Designing a minibinder against a hemerythrin domain-containing protein

The target was a hemerythrin domain-containing protein from Actinomycetes, or possibly one domain of it.

Target sequence: MCHYCGCRDMPLIKEFIAEHEAVYNLSGDIRRALESGDIDTARRDLVEIQRQLTEHWAGEEQGLFAVMRDDPDCTDYIDALEAEHREMTTDLSTADLTTPEGRQQVLASLATLWPHIEKEEDGLFPMSLTTLSGEQWTAAIDAWERVHRRPVRR

The site brought together two distant parts of the target chain: an N-terminal stretch from Y4 to P11, and a largely helical stretch from P126 to I141 with a short loop at L132 and S133. The binder, 85 residues long, faced it with helices 1 and 4.

Starting binder sequence: DKELEKAVKEIRKILKKIFRAKSIKEMKKLIKELEELIKKLPKVEDSEYVKEAKEVFEELKKATTIKEIKNLVLRLAYIILFINQ

Structure prediction before any mutation:
């Protein structure tokens, strides 16, 4: 993750990292609720994590990912990350928590969350620092601020 | 300043190459090339960002591990964003 590189204090990246921490913590809450048989808590948290991920992915895809696609070295990396966004969206939104199969579907999808975050924090974010112009950073920040309706922290 | 903008673009290109290099030997070769571009930056008295960039670059020249080099490259890439904005 970015604690091993110089990017974690960068505006915008700082917001993405905070969003990653929030969704990762919530994924642990869901796992624990399912393990304890507390389906009502798991359902509530599943709704909330989907809301948070939707906003987080929109902030990534409309800004940072969009400007990163200008670099042909990054296109395949971005495609793979967006495919994972869509896969998790489908798996989380179609799961029936009243069945063992639906609960396992959620657990399996959430198990991919940390490796996905690692690809962004240890791969994409460092690439963005060495690739993007100041104009591209401004565009990425503007997109994030449109999605979240608040300024990035400085 | 078109000359500064060009130097900043070239610096970013070399920082990308250093970050993606697979050996310390290749990294050190690219760091040597980067030094000539760092000299094109304005005088330290004119910008705190140039001062910080040159300080980070001196640390980069001394670095001995891939992880240390990559971390310093990212710090430098961040600072460079502010020199020509």
């Amino acid at each position: 993750m970015c604690h091993y590189c110089g990017c974690r204090d960068m505006p915008l990246i700082k917001e993405f990292i905070a969003e990653h921490e929030a969704v990762y913590n919530l994924s642990g809450d869901i796992r624990r609720a399912l393990e304890s048989g507390d389906i009502d808590t798991a359902r509530r948290d599943l709704v909330e994590i989907q809301r948070q991920l939707t906003e987080h992915w929109a902030g990534e895809e409309q800004g940072l990912f969009a400007v990163m696609r200008d670099d042909p070295d990054c296109t395949d990396y971005i495609d793979a990350l967006e495919a994972e966004h869509r896969e998790m969206t489908t798996d989380l939104s179609t799961a029936d928590l009243t069945t063992p199969e639906g609960r396992q579907q959620v657990l399996a999808s959430l198990a991919t969350l940390w490796p996905h975050i690692e690809k962004e924090e240890d791969g994409l974010f460092p690439m963005s620092l060495t690739t993007l112009s100041g104009e591209q950073w401004t565009a990425a920040i503007d997109a994030w601020e449109r999605v979240h309706r608040r300024p990035v922290r400085r | 300043d078109k000359e500064l903008e060009k130097a900043v673009k070239e610096i970013r290109k070399i920082l990308k190459k250093i970050f993606r290099a697979k050996s310390i030997k290749e990294m050190k070769k690219l760091i040597k090339e980067l030094e000539e571009l760092i000299k094109k930056l304005p005088k330290v008295e004119d910008s705190e960002y140039v001062k910080e960039a040159k300080e980070v670059f001196e640390e980069l020249k001394k670095a001995t591990t891939i992880k240390e080099i990559k971390n310093l490259v990212l710090r430098l890439a961040y600072i460079i964003l502010f020199i020509n904005q």

All structures and binding outcomes here were computed, not measured. Each step mutated the best design so far, called the parent sequence, and was compared with it. Mutations always refer to the binder.

Step 1. Binding-wise, the N71K/L74R variant was predicted to be impaired. In helix 4, N71 had hydrogen-bonded to the backbone of target C5, and L74 had rested on target P126 and L129. The variant could not be placed reliably, perhaps because long, positive side chains suited neither a close backbone contact nor a nonpolar patch.

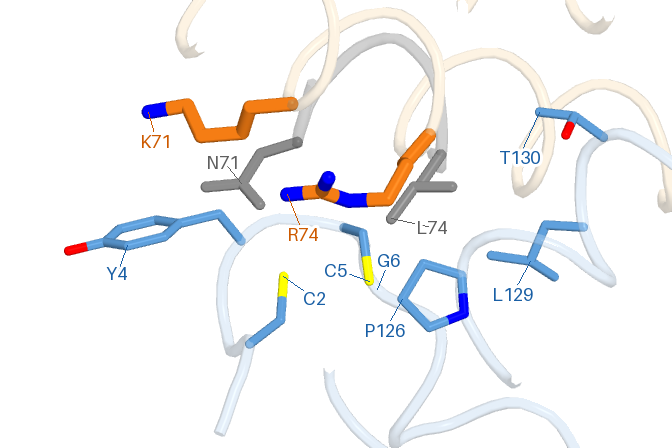
L74R and N71K near target C5, P126 and L129, with old side chains gray, new ones orange and target residues blue. In every panel, a dashed line is a polar contact in that particular model; the text goes by what most predictions agree on, which may be fewer bonds.

Step 2. The K16G/F19Y/N71F variant was compared with the parent sequence, and its predicted binding was worse. In helix 1, K16 had formed salt bridges with target D71 and D73, and F19 had lain against target P126 and T130. No dependable complex emerged. Glycine gave up the charge and phenylalanine the side-chain hydrogen bonding at position 71, but blame could not be apportioned.

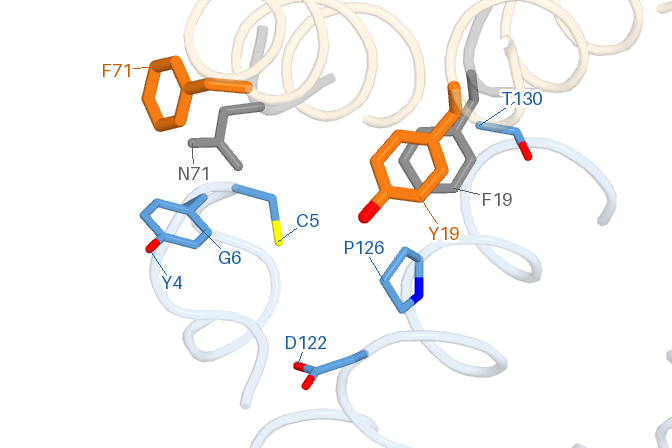
N71F and F19Y near target C5, P126 and T130.

Step 3. With L15I/V73E/L74A, the binder was expected to bind less tightly, and its placement became uncertain. L15 and V73 had only grazed target T130, so shortening L74, which covered target P126 and L129, was the likeliest cause. The other mutations might also have disturbed the binder's fold.

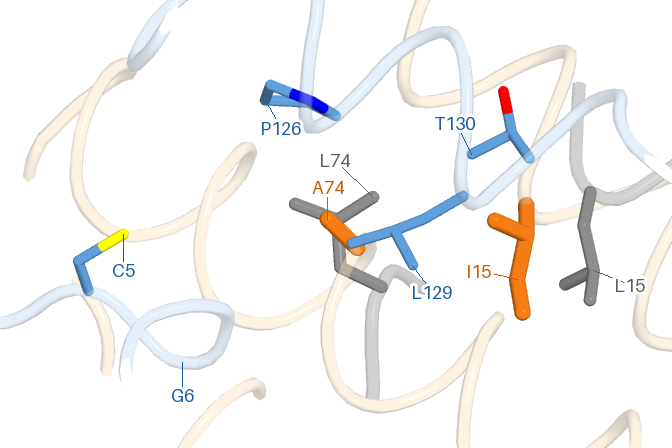
L74A and L15I near target P126, L129 and T130.

Step 4. Predicted binding improved in the K67M/F82M variant, which became the parent sequence. In helix 4, K67 had made no lasting contact, whereas M67 lay against target Y4. Position 82 had no steady partner before or after. Methionine fits well against aromatic rings, making M67 the plausible contributor, although it was not tested alone.

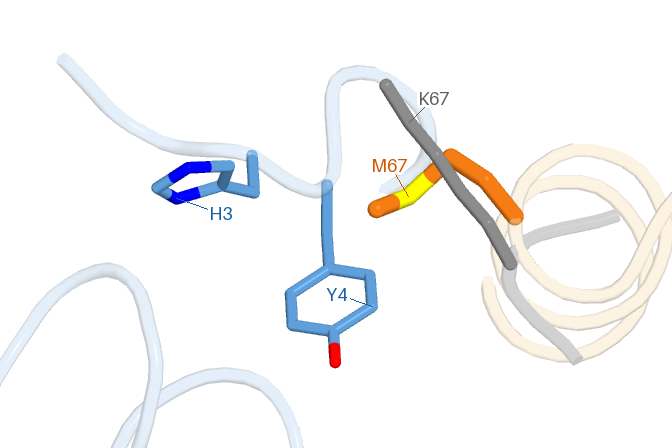
K67M beside target H3 and Y4.

Step 5. Against the new parent sequence, the computed binding of F19L/Y78F was judged far worse. F19 had contacted target Y4, P126 and T130, while Y78 in helix 4 had covered target M10 and P11. The variant had no trustworthy docked position. Losing the ring at 19, the hydroxyl at 78, or both evidently mattered, although both replacements looked conservative.

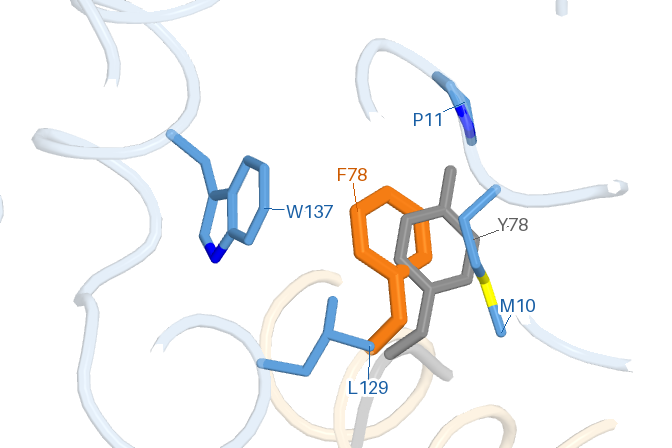
Y78F near target M10, P11, L129 and W137.

Step 6. With K16R, the binder was expected to bind about as tightly, and the parent sequence was kept. Arginine reproduced the lysine's salt bridge to target D71 and its contact with target T130. Small gains elsewhere, at target C5 and C7, made no evident difference.

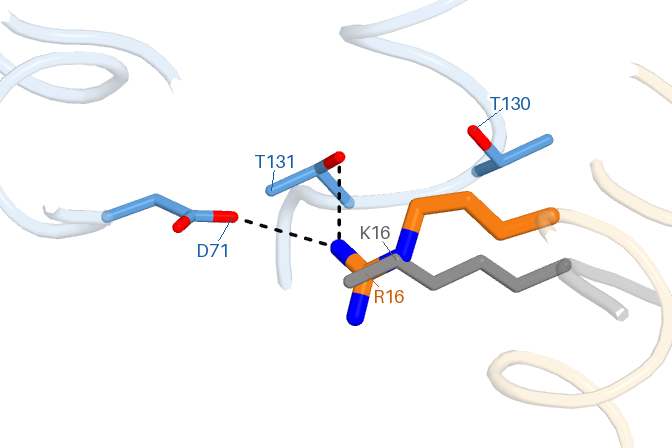
K16R beside target D71, T130 and T131.

Step 7. In predicted binding, the R75H/Y78W/Q85S variant was essentially unchanged, and it was not retained. H75 brushed target G6 as arginine had, W78 kept target M10 but lost P11, and S85, at the binder's tail, lost a marginal contact with target G134. Position 78 apparently tolerated another large aromatic with a polar group.

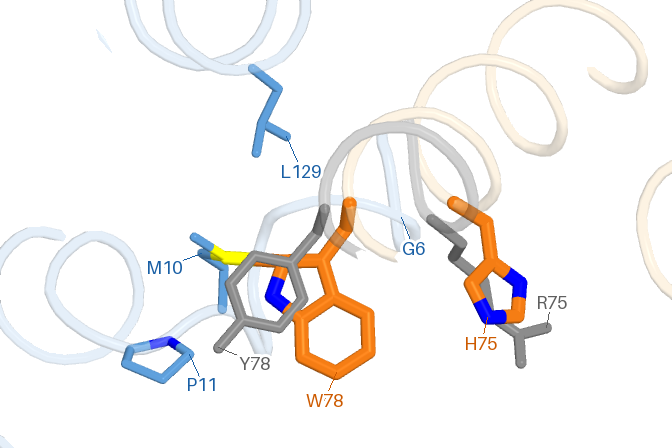
Y78W and R75H near target G6, M10 and P11.

Step 8. The L74R/L81V variant was judged far worse than the parent sequence in modelled binding, with no reliable complex. L74 had contacted target Y4, P126 and L129, and L81, late in helix 4, had met target S133 and W137. Arginine at 74 had now featured in two losses, suggesting that this patch disfavored charge, though valine could have contributed.

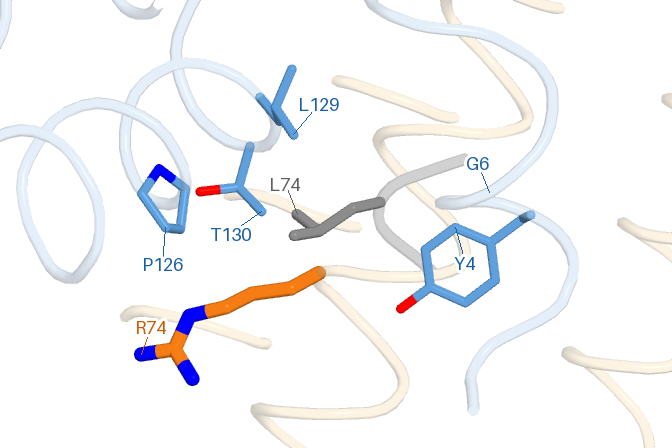
L74R near target Y4, P126 and L129.

Step 9. With M67L/L81T, binding was expected to stay about as tight, so the parent sequence stood. L67 contacted target M1 and C2 instead of Y4. T81 only skimmed target L132 to G134 and W137, while binder R12 gained a hydrogen bond to the backbone of target T131. Leucine's bulk at 81 seemed dispensable.

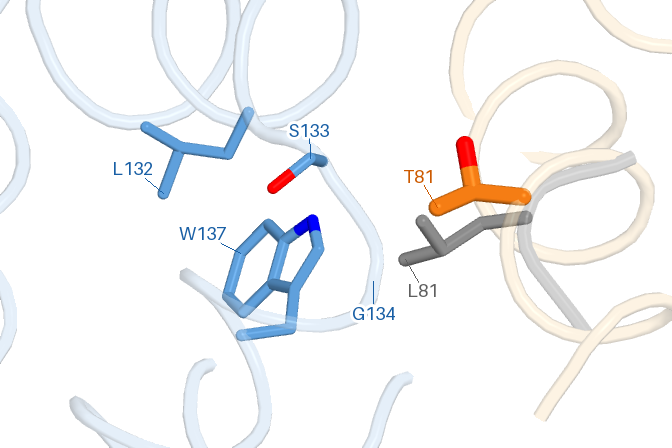
L81T near target L132, S133, G134 and W137.

Step 10. The L81A variant showed improved predicted binding and was carried forward. Alanine kept the contact with target S133 and gave up W137, while its backbone hydrogen-bonded to that of target G134. Binder Y78 now reached W137 and binder R12 bonded to the target T131 backbone, although K16 lost its salt bridge. This single mutation suggested that a small side chain let the helix settle closer.

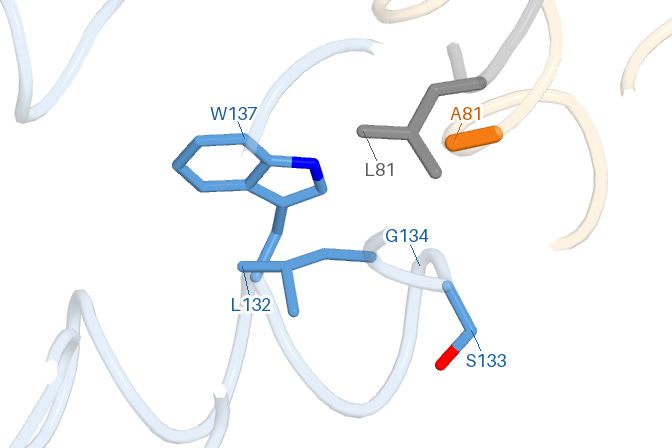
L81A near target S133, G134 and W137.

Step 11. Set against this parent sequence, K16M/Y78R had far worse predicted binding and could not be docked with confidence. K16 had contacted only target T130, but Y78 had spanned target M10, P11, L129 and W137. Putting a charge in place of the ring on that nonpolar surface was probably the greater harm.

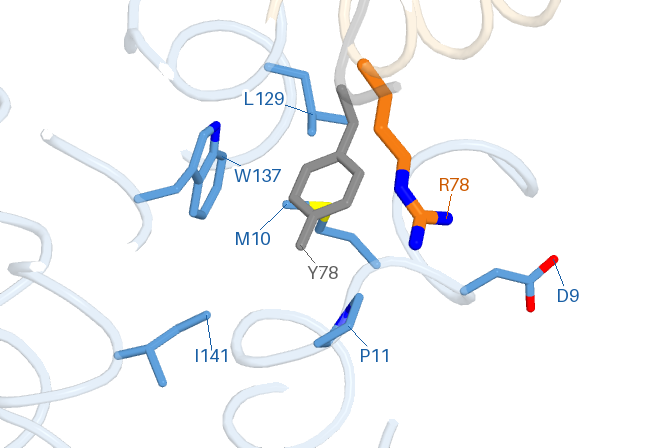
Y78R near target M10, P11, L129 and W137.

Step 12. With E5K, the binder was expected to bind about as tightly, and the mutation was set aside. Neither side chain at this helix 1 position held a contact with the target, consistent with the charge reversal having little effect.

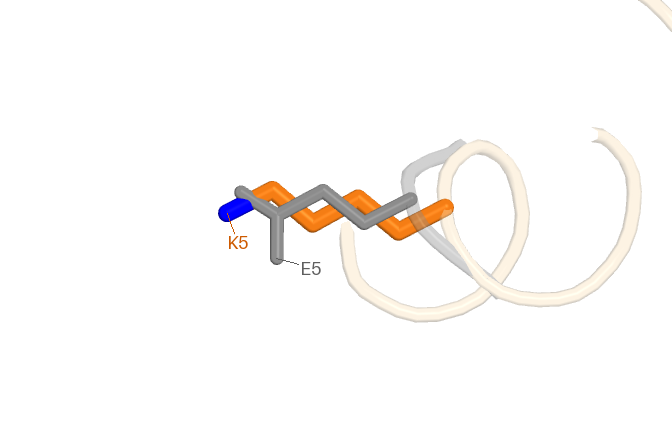
E5K, with no target residue close enough to be drawn.

Step 13. Binding-wise, K16R/N84E was predicted to be an improvement, and it became the parent sequence. K16 had merely leaned on target T130; R16 added a salt bridge to target D71 and hydrogen bonds to T131 and the T130 backbone. In the tail, N84 had had no steady partner, whereas E84 met target S133 and bonded to the G134 backbone, as binder A81 lost its own bond there. K16R had been neutral in step 6, so the gain may have depended on E84 or on the alanine now at 81.

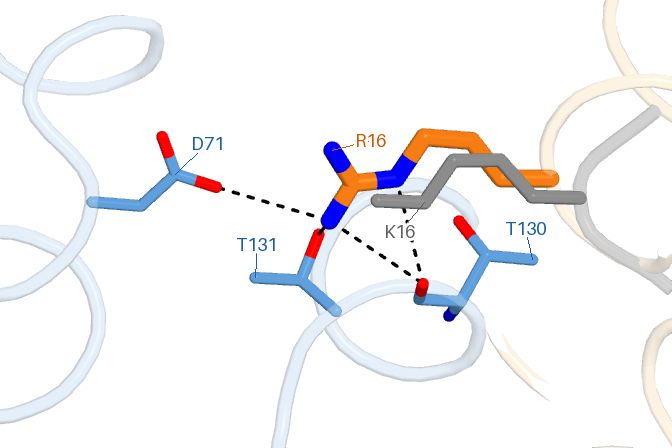
K16R beside target D71, T130 and T131.

Step 14. The R12H/L15I/A77Y variant was judged far worse in computed binding, and no credible complex remained. R12 in helix 1 had lain along target T130 to S133, bonding to the L132 backbone. L15 had brushed target T130, and A77 in helix 4 had sat against it. Histidine may have lacked the reach, or tyrosine may have crowded a space suited to alanine.

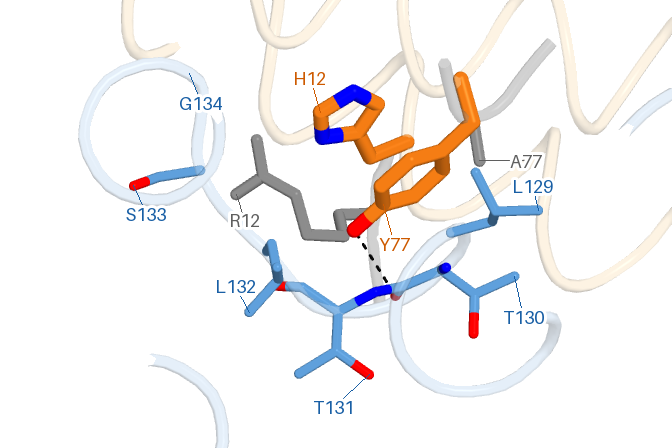
R12H and A77Y near target T130, T131, L132 and S133.

Step 15. With N71D/R75I/I79H, the binder was expected to bind more tightly, and all three helix 4 mutations were kept. N71 had hydrogen-bonded to the backbone of target C5 and G6; aspartate extended this to C7, plausibly because a carboxylate can accept bonds from several backbone NH groups. I75 lay firmly on target G6, C7 and M10, where arginine had made only glancing contact. H79 reached target M10, unlike I79. Their separate contributions were unresolved.

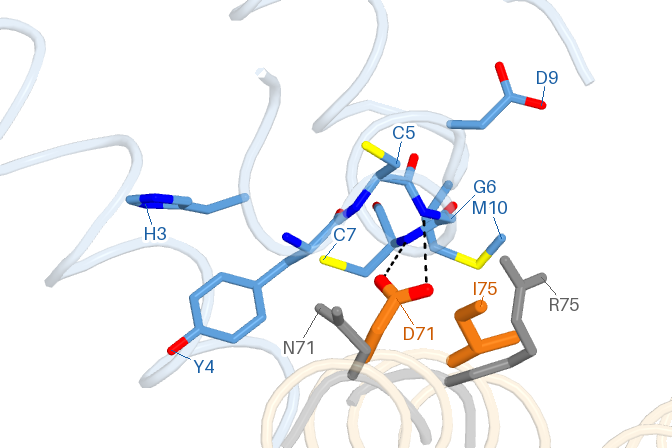
N71D and R75I near target C5, G6, C7 and M10.

Step 16. Predicted binding was impaired in the R12Q/L74S/Q85S variant. Q12 lost arginine's hydrogen bonds to the backbone of target T131 and L132. S74 kept only target L129, giving up Y4, C7 and P126, and S85 lost glutamine's hydrogen bond to target T138. Each shorter side chain shed contacts, so any could have contributed.

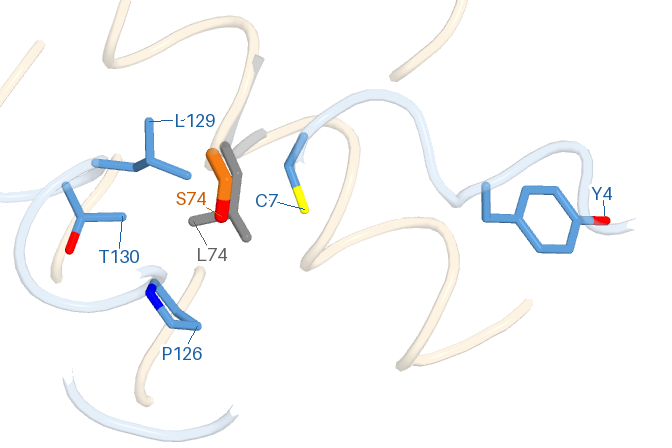
L74S near target Y4, C7, P126 and L129.

Step 17. The E5K/F19Y/L74M variant was judged better than the parent sequence in predicted binding and was adopted. K5 again made no steady contact. Y19 kept target T130, and M74 kept target C7, P126 and L129, but both lost Y4. Binder D71 gained packing against target C5 and C7. Flexible methionine may have eased the fit, but the contacts did not clearly explain the gain.

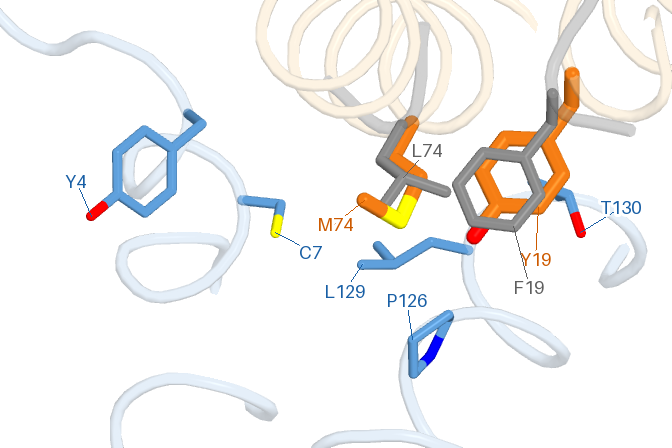
L74M and F19Y near target C7, P126, L129 and T130.

The step 17 design was the best overall, with a confidently modelled interface and far better predicted binding than the start. It carried E5K/K16R/F19Y/K67M/N71D/L74M/R75I/I79H/L81A/F82M/N84E. In its model, M82 contacted target G134 and W137, while R16 and E84 were no longer among the main contacts.

Final binder sequence: DKELKKAVKEIRKILRKIYRAKSIKEMKKLIKELEELIKKLPKVEDSEYVKEAKEVFEELKKATTIMEIKDLVMILAYHIAMIEQ

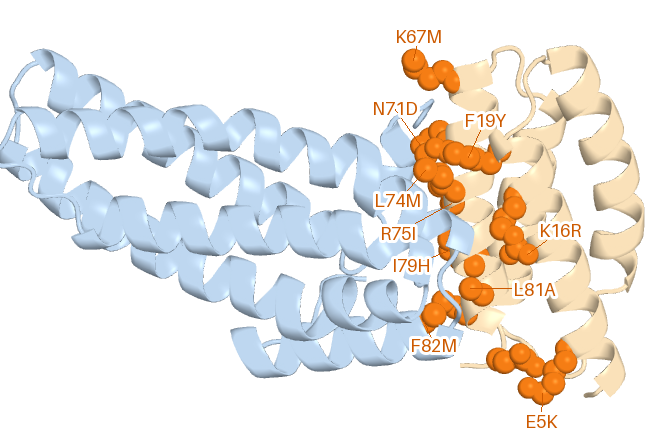
The final complex, with the target pale blue, the binder pale orange and side chains that differ from the start as orange spheres.

For this target, the predictions favored a largely nonpolar face on binder helix 4: methionine or leucine at 74 over target C7, P126 and L129, tyrosine (or perhaps tryptophan) at 78 by target M10, and methionine at 67 against target Y4. Isoleucine at 75 and histidine at 79 added cover on M10. Alanine at 81, beside target S133 and G134, was the only improvement traced to a single mutation.

Around that face, the predictions favored hydrogen-bonding side chains: aspartate at 71 for the backbone of target G6 and C7, arginine at 12 for that of target T131 and L132, and glutamine at 85 for target T138. An aromatic at 19 lay over target T130. Disfavored, though only ever tested in combination, were charged or small residues at 74, arginine or phenylalanine at 78, lysine or phenylalanine at 71, leucine at 19, shorter side chains at 12 and a bulky ring at 77.